Side-chain changes in a minibinder against a bacterial EIIA protein

A histidine sits in a loop of the target, in a site it shares with a tyrosine, an arginine and several nonpolar helix residues. The target is EIIA 2 of the phosphoenolpyruvate-dependent sugar phosphotransferase system of Fannyhessea vaginae, and its partner is a 93-residue minibinder.

Target sequence: MCKSNKDNVATLDQLLQKKNVQLINKVANWQEAVRISLKPLEKGGFVDECYAENIIKDVYELGPYFVLTDKIALIHGRPEKGAIKQQLAITVLKKPVFFLDSTSPVRILFALAAENADSHIEAIKLLATFCMDESNVDKLLELENVDDIYKHLMEV

Starting binder sequence: SLVERKMEEFLKEVRELLNEMHNVTEDFKDFMVDSNREAFENGEFTEMFVMLMEELILVVIRVHAQNKEEFFELKKKLEETFELAREVLALLQ

In silico complex, binder last:
């Protein structure tokens, strides 16, 4: 029964695959941060090649709307502008990036694809639950390999 | 109490803002209201928590808004709504 899957508490393992986890030393600029954070989703067919560029355009128009805290960005755009299917990626940067004129030294890039607003909401709820405990975020910043990062995300 | 009444005013405004976006499910509206209420009751309604909650609704606004005008209109309403949350924070000090 498909309804039983809908009634279960959603978990990050339903949205995030280990191959969508990246650890990167630094990026050249915030535009590269957007592009590189979405690369696993492009490779997996969850977004098209225009999605990152549409988000970059949105940042110029709207400001850095996806910077959640001084550590975290949730990279996302309008579903009709290149999102194909629901999926999450995460990129942890060893050196911070600053989006446009923002002073937030962002090191954690969540990238979100969803085909409609309802799918975005479910992913947002999972990320909010994870991020509410500051120790979860601090742990991600300390981890030094993809396997440990992925394991941490699955355990919380 | 004054702080409890202000908190309920804030929660009402959060739901009303979310109601303006017809792609937002009742489950998400309940999640946002309940998370803020629970944080208040448990002594976890902090400046950091409030900032995170505001930014999460801004993510939803980004997805919902069909143009720049609608985005900034909803963003302004979000800022006005979260002024109430900051009033609650001031009363909790």
């Amino acid at each position: 029964m498909c309804k039983s899957n809908k009634d279960n508490v959603a978990t990050l393992d339903q949205l995030l695959q280990k191959k969508n986890v990246q650890l990167i030393n630094k990026v050249a600029n915030w535009q590269e941060a957007v592009r590189i954070s979405l690369k696993p989703l492009e490779k997996g067919g969850f977004v098209d090649e225009c999605y990152a560029e549409n988000i970059i355009k949105d940042v110029y128009e709207l400001g850095p709307y996806f910077v959640l805290t001084d550590k975290i960005a949730l990279i996302h755009g309008r579903p009709e502008k290149g999102a194909i299917k629901q999926q999450l990626a995460i990129t942890v940067l060893k050196k911070p990036v600053f989006f446009l004129d923002s002073t937030s030294p962002v090191r954690i890039l969540f990238a979100l694809a969803a085909e409609n607003a309802d799918s975005h909401i479910e992913a947002i709820k999972l990320l909010a639950t994870f991020c509410m405990d500051e120790s979860n975020v601090d742990k991600l910043l300390e981890l030094e390999n993809v396997d440990d990062i992925y394991k941490h995300l699955m355990e919380v | 109490s004054l702080v409890e009444r202000k908190m309920e005013e804030f929660l009402k405004e959060v739901r009303e803002l979310l109601n303006e976006m017809h792609n937002v499910t009742e489950d998400f509206k309940d999640f946002m209201v309940d998370s803020n209420r629970e944080a208040f009751e448990n002594g976890e309604f902090t400046e950091m928590f409030v900032m995170l909650m505001e930014e999460l609704i801004l993510v939803v606004i980004r997805v919902h808004a069909q143009n720049k005008e609608e985005f900034f209109e909803l963003k302004k309403k979000l800022e006005e709504t979260f002024e109430l949350a900051r009033e609650v924070l001031a009363l909790l000090q």

All structures and effects on binding here are a computer model's judgments, not measurements. Each variant is built on and compared with the incumbent, the best design so far, and mutations always belong to the binder.

The first variant is V24M+F31N. Binder Val24, in a loop, grazes target Ile121, while Phe31 in helix 2 rests against target Lys125. For the binder carrying both mutations, predicted association is strongly disfavored relative to the starting design, which remains the incumbent. The model finds no reliable placement for the variant. Trading an aromatic ring for a small polar amide may remove useful packing, but either mutation could be responsible.

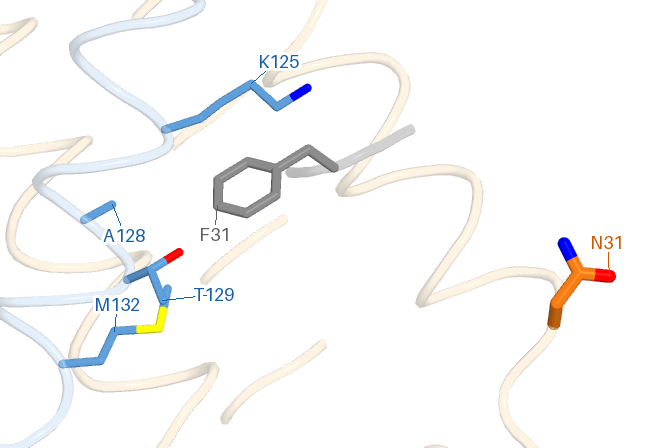
F31N overlaid on the earlier pose near target Lys125, Ala128 and Met132, with the old side chain gray, the new one orange and target residues blue. Only one of the repeated predictions is pictured each time, with dashes for its possible hydrogen bonds; some don't hold up in repeat predictions, and the text doesn't count them.

V59S+Q66F alters binder Val59, which lies in helix 3 against target His76 and Ile124, and Gln66, a loop residue at the fringe of target Arg78. As a result, predicted affinity decreases sharply. The modelled complex is too uncertain to supply contacts, and this comparison alone cannot divide the loss between the mutations.

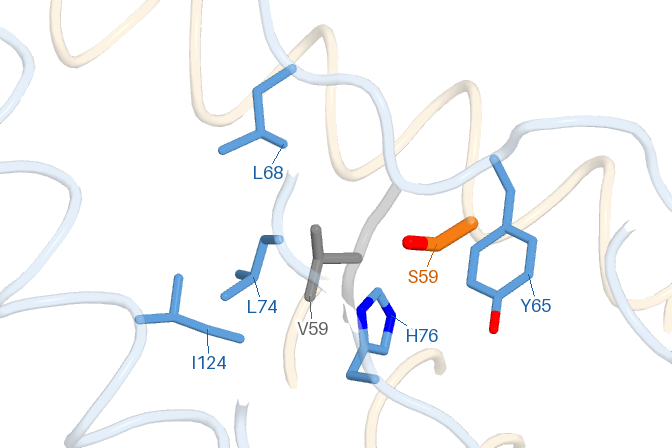
V59S overlaid on the earlier pose, near target Tyr65, His76 and Ile124.

V59S by itself replaces the same valine beside target His76 and Ile124. Its computed affinity appears much higher, and it becomes the incumbent. Ser59 makes a backbone hydrogen bond with target His76, while binder Leu56 and Leu58 gain contacts with target Leu68 and Tyr65, respectively. A small polar residue probably suits the histidine and lets the helix settle closer. The result also points to Q66F as the liability in the preceding pair.

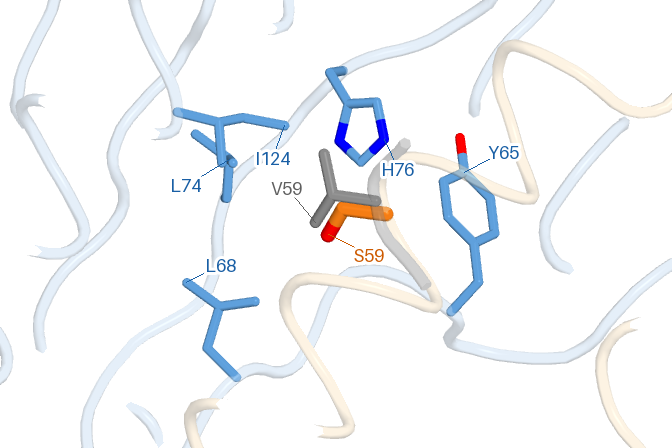
V59S among target Tyr65, Leu68, His76 and Ile124.

M48N changes a helix 3 methionine that leans on target Glu134. Think of it as a neutral mutation for predicted binding. Asn48 hydrogen-bonds to the same glutamate, apparently exchanging one modest interaction for another of similar worth. The incumbent keeps Met48.

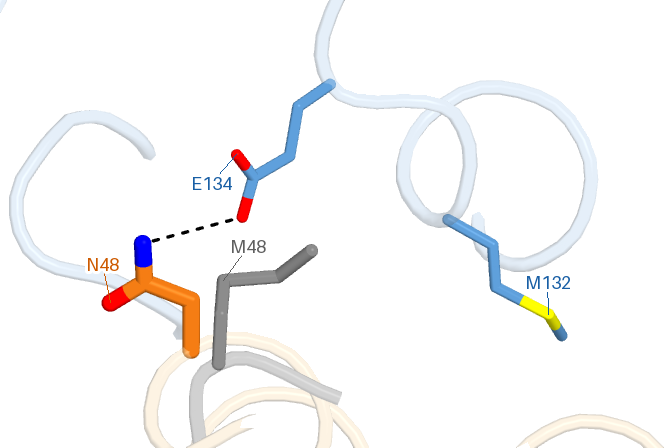
M48N beside target Met132 and Glu134.

F28I+F31L replaces two rings in helix 2. In the incumbent, Phe28 contacts target Ile121, Ile124 and Lys125, and Phe31 contacts target Lys125, Ala128 and Met132. This variant loses predicted affinity. Ile28 reaches target Asp118 and Ile121, and Leu31 retains only Lys125. Binder Val60 gains target Ile121, but binder Met53 loses target Met132. The smaller side chains probably cover this target helix less fully, although their separate effects are unknown.

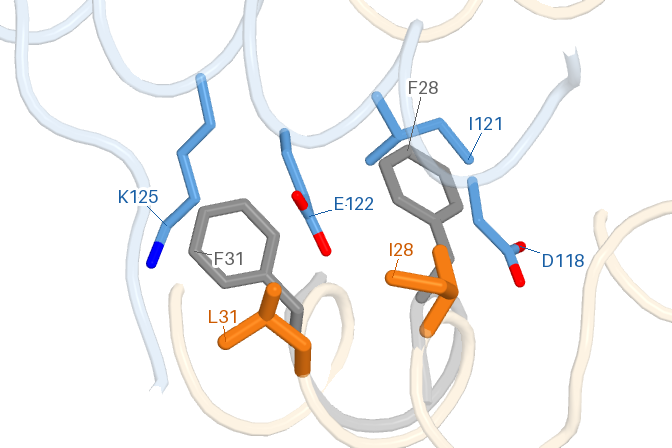
F28I+F31L near target Asp118, Ile121 and Lys125, with the old binder overlaid on the new pose.

V63A shortens a helix 3 valine that nestles among target Pro79, Ala117 and His120 and has a backbone hydrogen bond with target Arg78. With this mutation, modelled association is heavily disfavored. Ala63 keeps only His120, and the backbone bonds from binder positions 63 and 65 to Arg78 both disappear, along with some packing farther away. The branched valine seems to fill a hollow and steady the neighboring backbone.

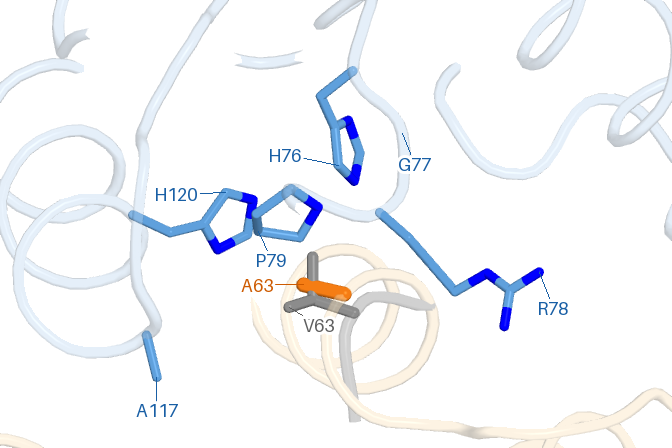
V63A with target Arg78, Pro79, Ala117 and His120.

L56V trims a helix 3 leucine lying between target Leu68 and Ala128. Predicted affinity holds, and the incumbent stays. Val56 keeps the contact with Ala128 and gives up Leu68, which suggests that the longer reach of leucine is dispensable here.

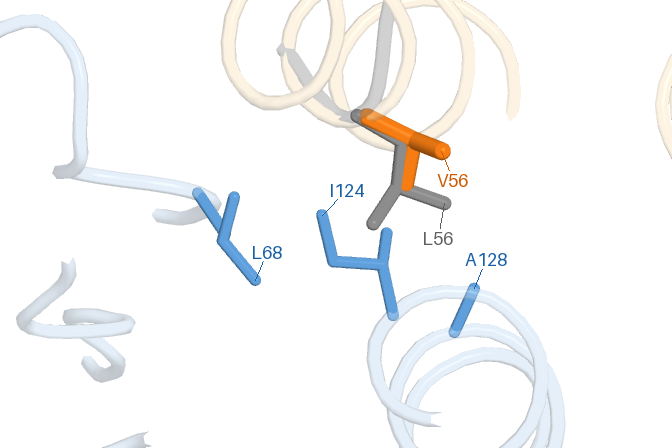
L56V near target Leu68, Ile124 and Ala128.

H64V+K68P changes binder His64, in helix 3 and only marginally in contact with target Arg78, and Lys68, in helix 4 against target Leu62. The variant's expected affinity looks far lower than the incumbent's, and no dependable bound arrangement emerges. Proline lacks the amide hydrogen used in helical hydrogen bonds and may distort helix 4, though a contribution from H64V cannot be excluded.

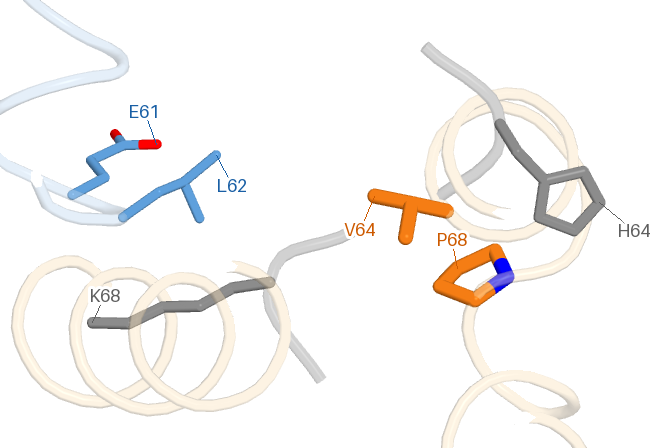
H64V+K68P overlaid on the earlier pose, with target Glu61 and Leu62.

In D27G+L58M, the original residues are binder Asp27, which forms a salt bridge from helix 2 to target Lys125, and Leu58, which meets target Tyr65 from helix 3. The pair amounts to a large downgrade in predicted binding. Gly27 and Met58 hardly reach those partners, and binder Leu56 loses target Leu68. The missing charge pair, glycine's flexibility within a helix and looser packing at the tyrosine could all contribute.

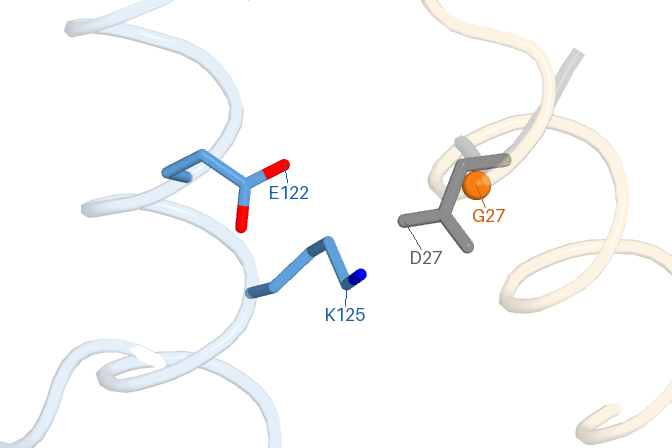
D27G beside target Glu122 and Lys125.

N23D+L56V combines a change at binder Asn23, a loop residue against target Ala117, with the shortening of Leu56, which touches target Leu68 and Ala128. This variant gains predicted affinity and becomes the incumbent. Asp23 still contacts Ala117, Val56 now meets target Ile124, and binder Lys68 picks up target Glu61. Because L56V alone is neutral, the gain probably depends on N23D, by itself or in combination. The contacts do not show why.

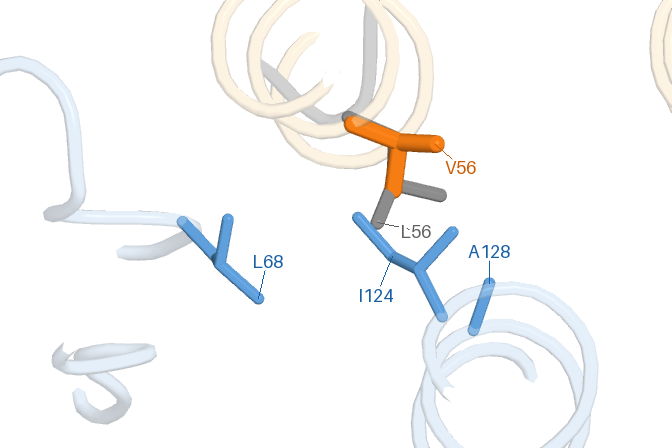
L56V with target Leu68, Ile124 and Ala128.

M51T+E55L alters two helix 3 residues, Met51 against target Thr69 and Glu55 against target Leu68. For this binder, computed association is on par with the incumbent, and neither mutation is kept. Thr51 touches target Leu68 and Thr69, Leu55 spreads across target Phe66, Val67, Leu68 and Leu74, and binder Ser59 gains a hydrogen bond to target His120. The richer contacts leave the tie unexplained, a reminder that more contact need not mean a better design.

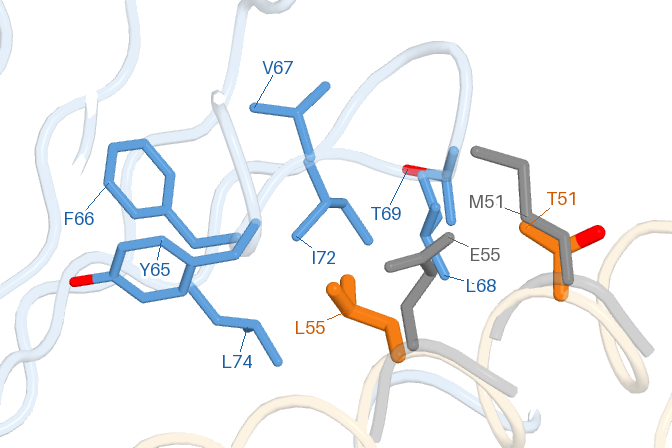
M51T+E55L with target Phe66, Val67, Leu68, Thr69 and Leu74.

M48N returns on the present incumbent, where binder Met48 still lies against target Glu134. After the change, modelled affinity is about the same. Asn48 both touches the glutamate and hydrogen-bonds to it, so the position appears to accept polar and nonpolar residues alike. Methionine stays.

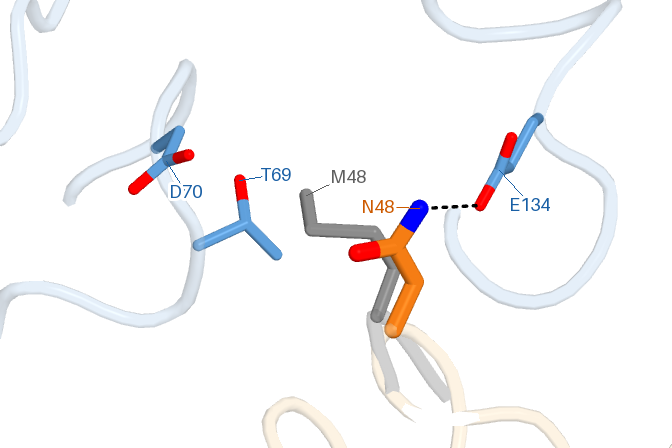
M48N near target Thr69, Asp70 and Glu134.

E55G+H64T replaces binder Glu55, which contacts target Leu68, and His64, which skims target Arg78. Predicted affinity comes out higher, and both mutations join the incumbent. Gly55 only brushes Leu68, and Thr64 only brushes target Ala117. Elsewhere, binder Ser59 gains a hydrogen bond to target His120, and binder Val60 and Arg62 meet target Ile121 and His76, respectively. In exchange, binder Asp23 and Val63 lose Ala117, and Val63 loses its backbone bond to Arg78. Smaller side chains may let helix 3 reseat, but neither mutation can be credited alone.

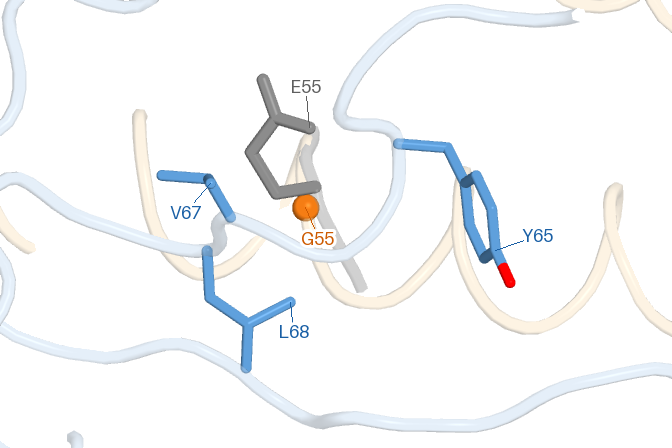
E55G beside target Tyr65, Val67 and Leu68.

F28Y+L52A adds a hydroxyl to binder Phe28, which covers target Ile121 and Lys125, and shortens Leu52, which reaches from helix 3 to target Leu68, Thr69, Cys131 and Met132. Consider the pair a downgrade to predicted binding. Tyr28 keeps its partners, whereas Ala52 retains only Met132, and binder Phe31 loses that methionine. The space vacated by leucine is the likelier cause, although the two mutations are not separated.

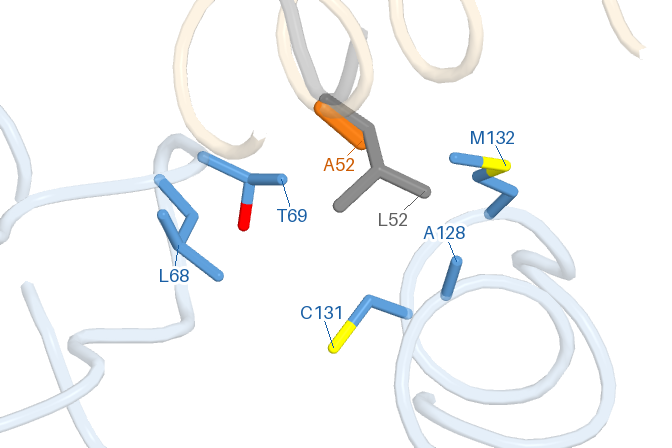
L52A among target Leu68, Thr69, Cys131 and Met132.

S59N+R62K changes binder Ser59, hydrogen-bonded to target His76 and His120, and its helix 3 neighbor Arg62. The arginine forms a salt bridge with target Asp58 and lies along target Leu62, Tyr65, His76 and Arg78, despite the like charge of the last. The variant loses affinity in the prediction. Lys62 preserves the salt bridge and a backbone bond to Arg78 but no longer packs against that residue. Asn59 bonds to His76 without His120, and binder Val63 loses target Pro79. Asparagine may be too large, or lysine a poor substitute for arginine's broad, flat tip.

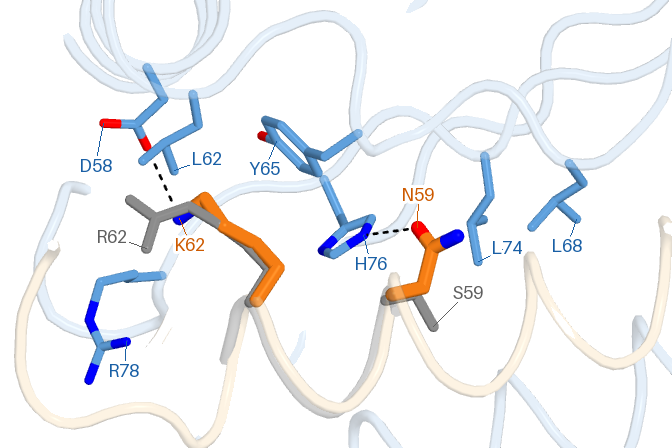
S59N+R62K with target Asp58, Leu62, Tyr65, His76 and Arg78.

F71P replaces a helix 4 phenylalanine resting on target Leu62. For the binder carrying it, predicted association is strongly disfavored. Pro71 has only a glancing contact with target Met132. The salt bridge from binder Arg62 to target Asp58 is lost, as are the links from binder Ser59 and Phe31 to target His120 and Ala128. Such scattered losses suggest that proline disturbs the helix and the binder's seating, beyond removing a ring.

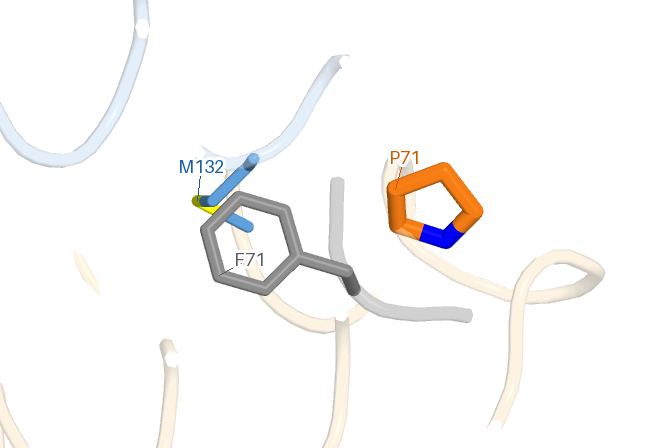
F71P near target Met132, with the old binder overlaid on the new pose.

L58R puts a charged residue where binder Leu58 meets target Tyr65. Expected affinity holds steady, and leucine is retained. Arg58 still lies against the tyrosine and adds a hydrogen bond to the backbone of target Val67. At target His76, binder Ser59 gains a hydrogen bond while binder Arg62 loses contact. The nonpolar stem of arginine probably stands in for leucine, with the other changes roughly cancelling.

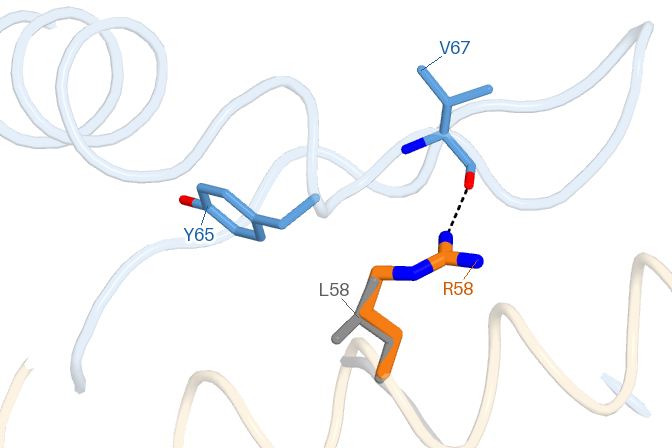
L58R beside target Tyr65 and Val67.

The best design overall is N23D+E55G+L56V+V59S+H64T. Its interface is modelled with confidence, and its predicted binding is far better than that of the starting design.

Final binder sequence: SLVERKMEEFLKEVRELLNEMHDVTEDFKDFMVDSNREAFENGEFTEMFVMLMEGVILSVIRVTAQNKEEFFELKKKLEETFELAREVLALLQ

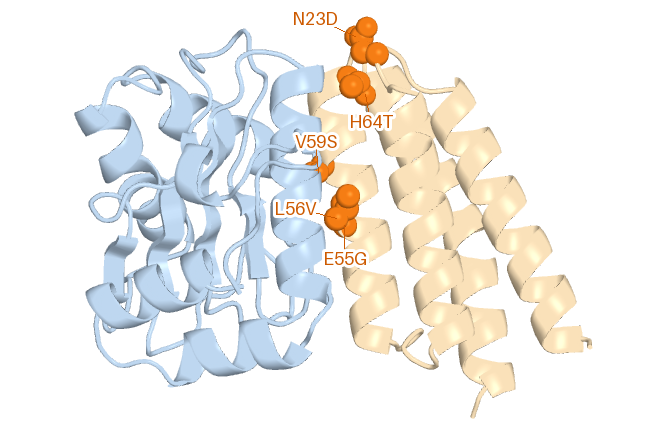
The whole final complex, with the target pale blue, the binder pale orange and side chains that differ from the start as orange spheres.

The predictions favor a binder whose helix 3 fits closely against the target loop bearing His76. Binder position 59 does best with a small polar serine, able to bond with target His76 and His120, and position 63 with a branched valine beside target Pro79. Evidence from paired mutations also supports binder Arg62 facing target Asp58, a full-sized hydrophobic residue at 52, and aromatic rings at 28 and 31 along the target helix from Ile121 to Met132, with binder Asp27 paired to target Lys125.

Binder positions 48, 56 and 58 tolerate alternatives, and glycine at 55 is favored together with threonine at 64. The predictions argue against proline in helix 4, phenylalanine at loop position 66, and shrinking the binder's nonpolar side chains at 28, 31, 52 and 63.